# Shaping a nanobody against an alpha/beta hydrolase fold protein

Our target is an alpha/beta hydrolase fold domain-containing protein from the Terrabacteria group.

Target sequence: MRIDVRTDGGRPIYTITPTLSSPVGSVVYAHGGGWVNEIALQHWQLAAQIAAESATVVSLPISPLVPFGTAAEVTERVAALVVENRERYGPTCLAGDSAGGQIGLSTALALRDDGIALPVTVLISPAVDLSWSNPRIPEVQPTDPWLGVPGGQVLSDLWRGDRELTDPVVSPLFGDFAGLGPLTVLTGTRDVLNPDAHLLVAKARAAGVEVAFTEIAGQLHVYPLLPTREGARARRVIVAALREVVRRP

Starting nanobody, numbered sequentially along the chain: QLQLVESGGGLVQAGGSLRLSCTASGFTILMGWFRQGPGKEREFVASITWSGSFTNYADSVKGRFTISRDNAKNTLYLQMNSLKSEDTAVYYCAAEELGKGFFLLFLGKWDYWGKGTRVTVSS

Every structure and binding outcome here comes from computation rather than experiment.

## Around the target's D157

We begin with F to Y at position 54, and the predicted effect is strongly negative. The binder's F54 rests against the target's S131, W132, Q153, S156, D157 and L165. With tyrosine, the nanobody can no longer be placed reliably. Only a hydroxyl has been added, so perhaps this spot lacks room or a polar partner for it.

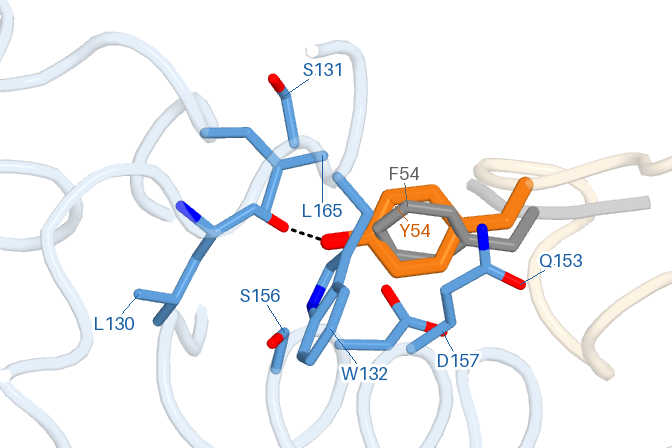
F to Y at position 54, with the old side chain gray, the new one orange, and target residues including W132, Q153 and D157 blue. These views use one predicted model apiece and draw its polar contacts as dashes; the text goes by what most predictions agree on, which may be fewer bonds.

Next, T to H at position 49 is computed to be strongly unfavorable. Threonine lies against the target's V154 and D157 and hydrogen bonds to D157, while histidine yields no dependable complex. Its ring may be too bulky to do both jobs.

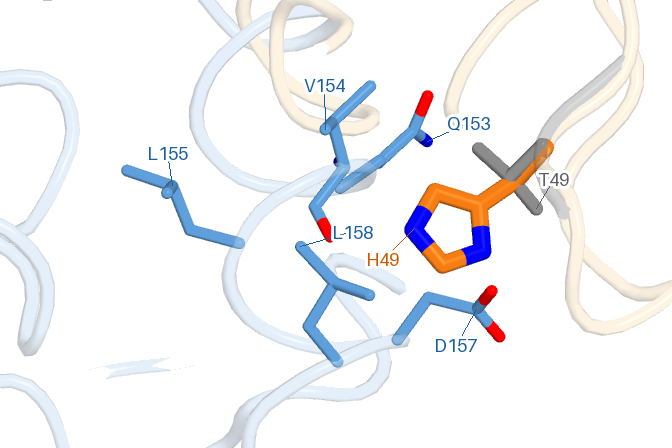
T to H at position 49, overlaid on the earlier pose, with target V154, D157 and L158.

Now we pair F to L at position 54 with L to A at position 104, and the predicted effect is negative. The binder gives up its well-surrounded aromatic ring and a leucine that only grazes the target's W146 and L147. Its placement becomes uncertain, and we cannot separate the two mutations' effects.

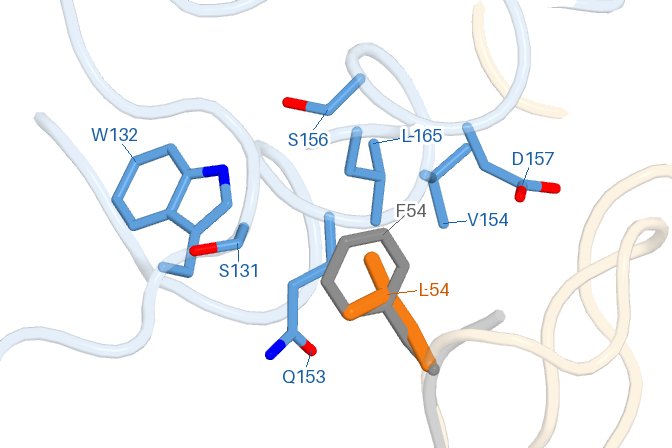
F to L at position 54, overlaid on the earlier pose, with target W132, Q153 and L165.

What about W to Y at position 50? It is computed to be roughly neutral. Tryptophan hardly meets the target's D157, whereas tyrosine makes a backbone hydrogen bond with it and leans on neighboring L158. These contacts bring no clear predicted gain, so the starting design remains the running best.

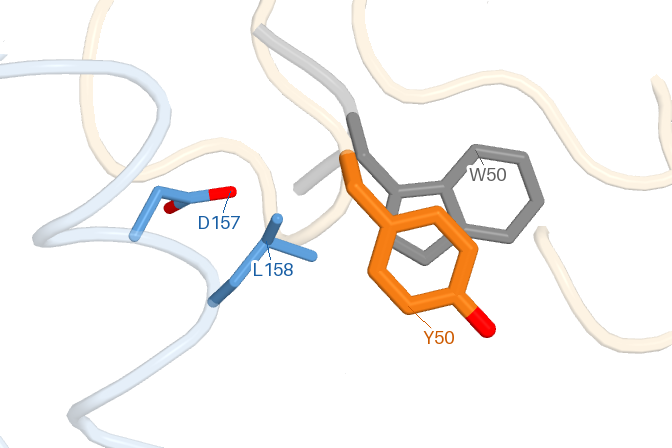
W to Y at position 50, beside target D157 and L158.

## Near the target's V36 and L155

For F to Y at position 102, the predicted effect is positive. Both rings sit against the target's L155, and elsewhere the binder's I29 gains contact with the target's L158. A small shift in seating may help, though the contacts show no direct role for the hydroxyl. We carry Y102 forward.

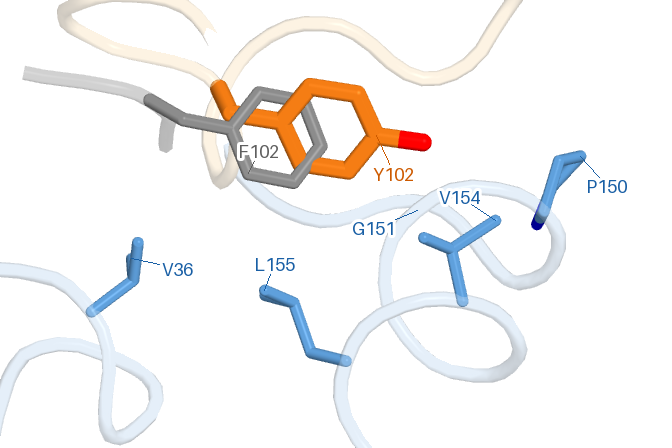
F to Y at position 102, with target V36, V154 and L155.

L to A at position 98 is computed to be highly unfavorable. Leucine touches the target's V36, and with alanine no convincing bound arrangement emerges. A methyl group is probably too short to maintain that hydrophobic contact, so L98 stays.

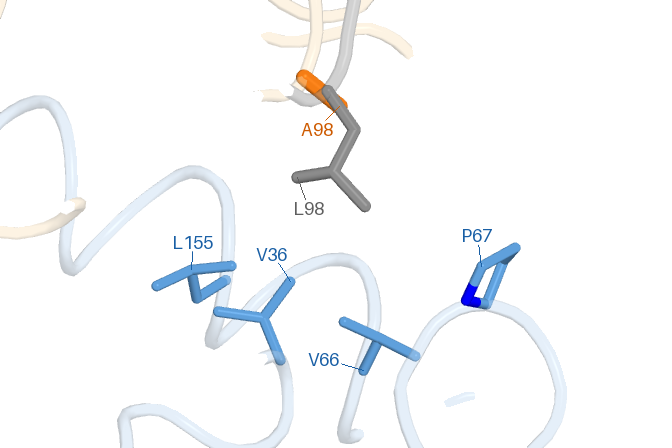
L to A at position 98, with target V36, V66, P67 and L155.

## The patch around D157 and R160

We return to the binder's threonine with T to K at position 49, and the predicted effect is strongly negative. Lysine could in principle pair with the target's D157, yet threonine's packing and hydrogen bond give way to an uncertain pose. As with histidine, size may be the obstacle.

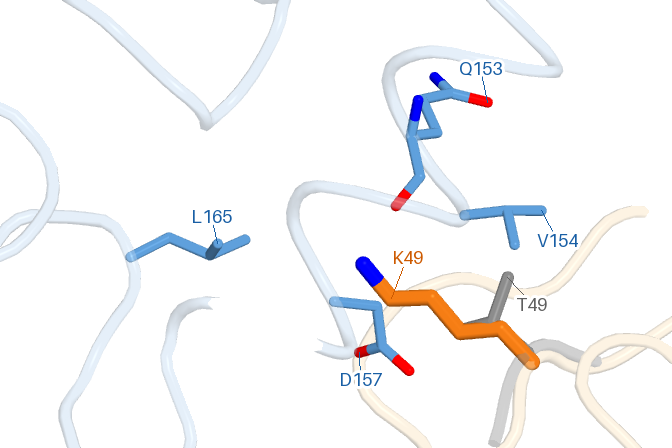
T to K at position 49, overlaid on the earlier pose, with target Q153, V154 and D157.

This round takes S to L at position 51, which is computed to be strongly favorable. Serine's side chain hydrogen bonds to the target's D157 and R160. Leucine gives up those bonds, keeps the backbone bond to D157, and settles against the target's R160 and G161. The binder's G52 gains a backbone bond to D157 as its W50 loses one, and its F27 reaches the target's L158. Nonpolar packing seems worth more here than the hydroxyl, and L51 joins the running best.

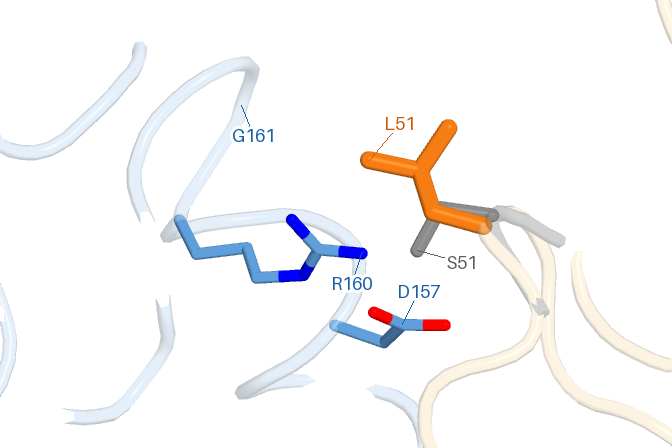
S to L at position 51, with target D157, R160 and G161.

With F to R at position 54, the predicted effect is sharply negative. Phenylalanine now contacts the target's S131, Q153, D157 and L165, while arginine leaves the complex ill defined. A positive charge near D157 apparently cannot substitute for the ring's fit.

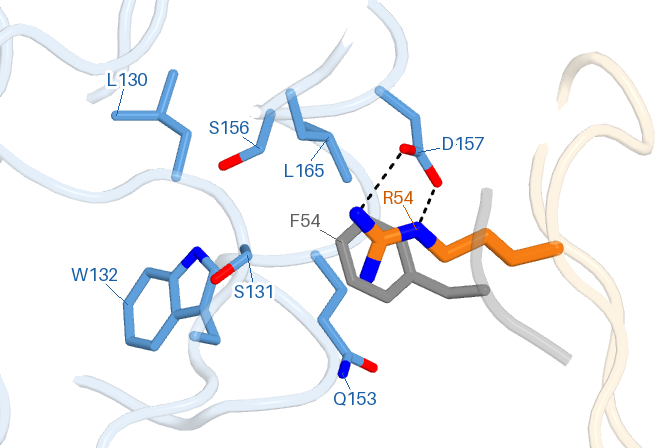
F to R at position 54, with target S131, Q153, D157 and L165.

Together, F to N at position 54 and K to Y at position 100 are computed to be strongly unfavorable. The packed ring becomes a small polar amide, a lysine that merely brushes the target's N37 becomes aromatic, and no reliable pose results. Earlier rounds make the loss of F54 suspect, but either mutation could contribute.

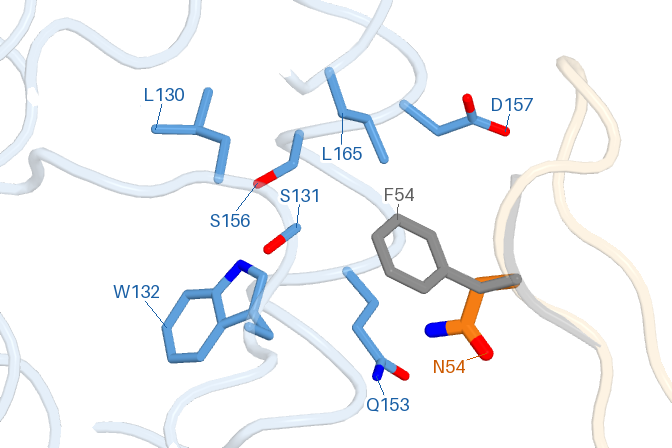
F to N at position 54, overlaid on the earlier pose, with target S131, Q153, D157 and L165.

Then comes L to D at position 51, with a strongly negative predicted effect. Leucine covers the target's R160 and G161 and makes a backbone bond with D157, while the aspartate variant cannot be positioned with confidence. Lost packing and repulsion from D157 plausibly outweigh any attraction to R160. We keep L51.

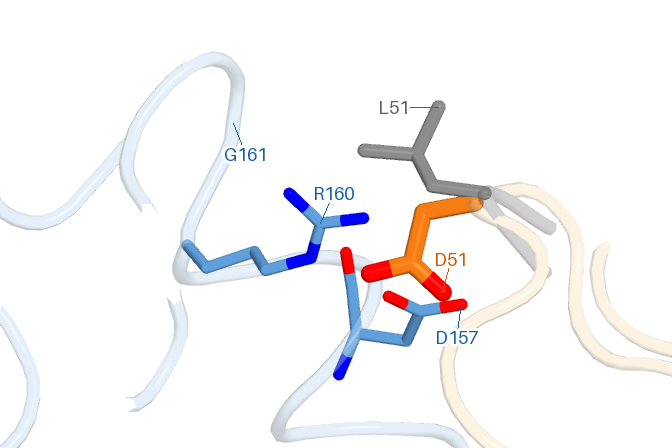
L to D at position 51, overlaid on the earlier pose, with target D157, R160 and G161.

## Along the target from P150 to L165

L to N at position 107 is computed to be unfavorable. Leucine lies across the target's P150, G151 and V154, but asparagine finds no lasting partner. The binder's I29 and L98 also lose the target's V154 and V66, respectively. New contacts with the target's D157 and W132 apparently do not repay the lost hydrophobic packing.

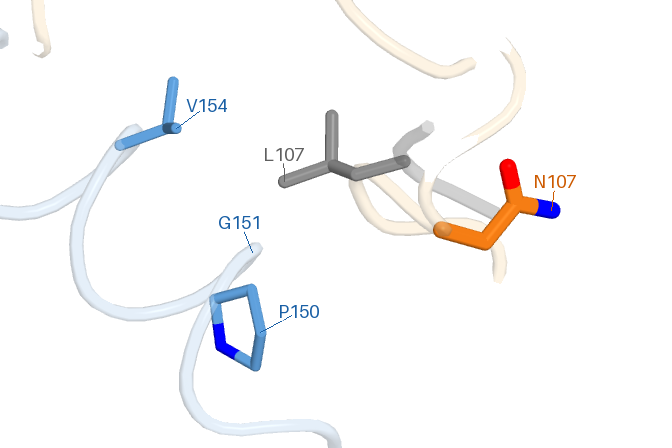
L to N at position 107, with target P150, G151 and V154.

For S to E at position 53, the predicted effect is strongly negative. Serine's side chain hydrogen bonds to the target's D157 and R160. Glutamate forms a salt bridge with R160 but brings its charge close to the target's acidic D157 and E164. The binder's L98 and L104 lose packing too. Repulsion probably costs more than the salt bridge earns, and S53 stays.

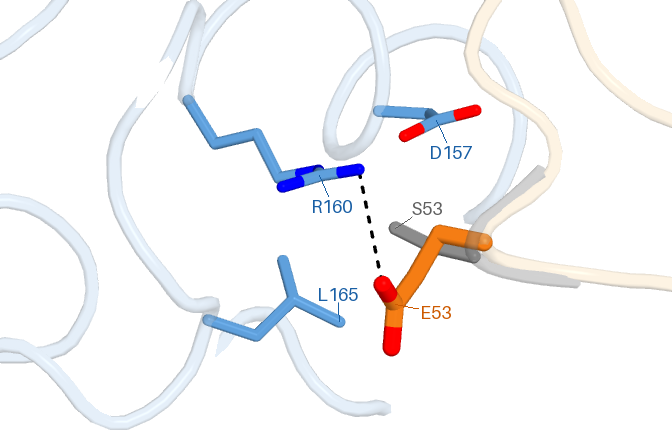
S to E at position 53, with target D157, R160 and L165.

## The binder's long loop and position 50

F to H at position 103 is computed to be about neutral. Phenylalanine touches the target's G33 and G34, whereas histidine has no consistent contact, suggesting that this packing contributes little. The running best keeps F103.

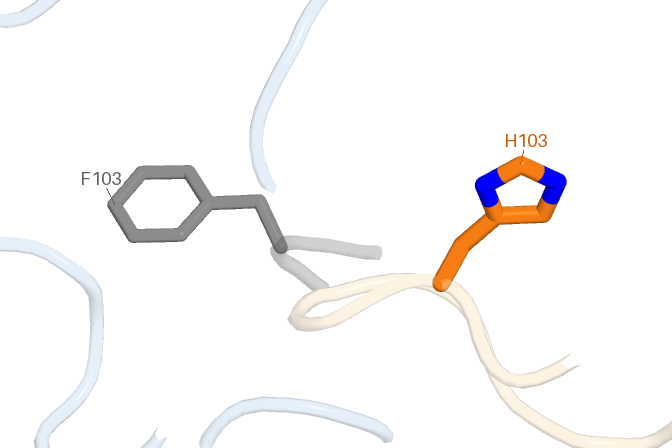
F to H at position 103, with the old binder laid onto the new pose and no target residue close enough to draw.

Now we combine W to Y at position 50 with G to T at position 99, and the predicted effect is positive. Tyrosine retains tryptophan's contact with the target's L158 and adds a backbone bond to D157. The binder's L51 gains packing against D157, while its F27 loses L158. Neither residue at position 99 steadily touches the target. Since Y50 alone is neutral in the starting design, the gain could reflect its new surroundings, an effect of T99 on loop shape, or both. We carry both mutations forward.

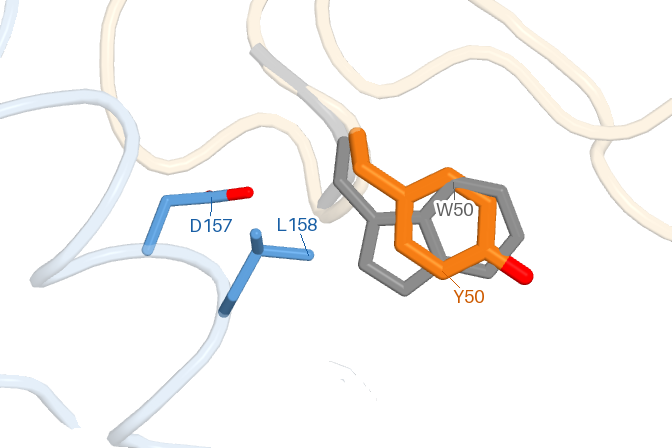
W to Y at position 50, with target D157 and L158.

Y to G at position 102 is computed to be unfavorable. Tyrosine by now only skims the target's N37, and glycine actually gains a backbone hydrogen bond there, so the contacts do not explain the result. Glycine may make the loop too flexible. Y102 stays.

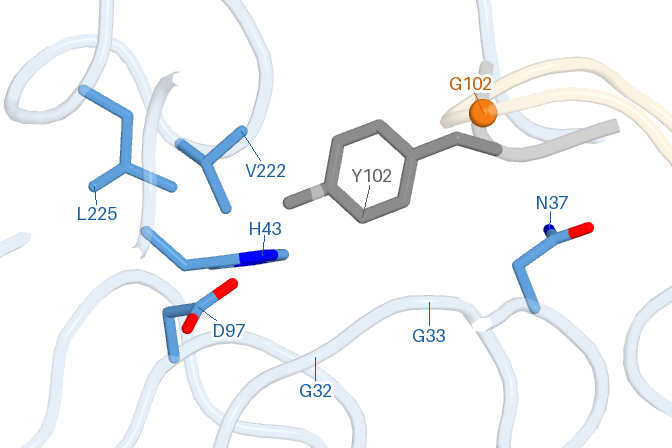
Y to G at position 102, with target residues including G33, N37 and H43.

## What this target wants

The best design overall carries Y50, L51, T99 and Y102, and is computed to be far more favorable than the start.

Its sequence: QLQLVESGGGLVQAGGSLRLSCTASGFTILMGWFRQGPGKEREFVASITYLGSFTNYADSVKGRFTISRDNAKNTLYLQMNSLKSEDTAVYYCAAEELTKGYFLLFLGKWDYWGKGTRVTVSS

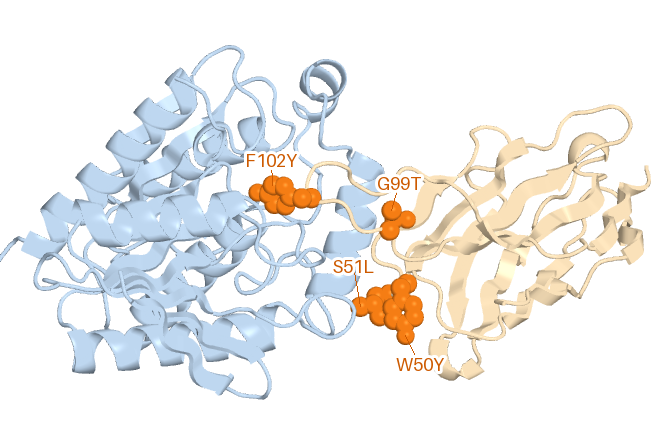
The whole final complex, with the target pale blue, the binder pale orange, and side chains that differ from the start as orange spheres.

The predictions favor a binder whose positions 49 to 54 gather around the target's D157, with backbone hydrogen bonds from positions 50 to 53. They favor small hydroxyl-bearing side chains at 49 and 53, leucine at 51 against the target's R160 and G161, and phenylalanine at 54, where even tyrosine fares poorly.

Around that core, the binder's I29 covers the target's V154 and L158. The predictions prefer leucine at 98 against the target's V36, leucine at 107 near its V154, and tyrosine at 102. Y50 is favored in combination with T99, and position 103 tolerates histidine.

They argue against large side chains at 49, acidic ones at 51 or 53, and trading the long loop's L98, Y102 or L107 for something smaller. Around D157 and R160, they favor close fit and neutral hydrogen bonding groups over added charge.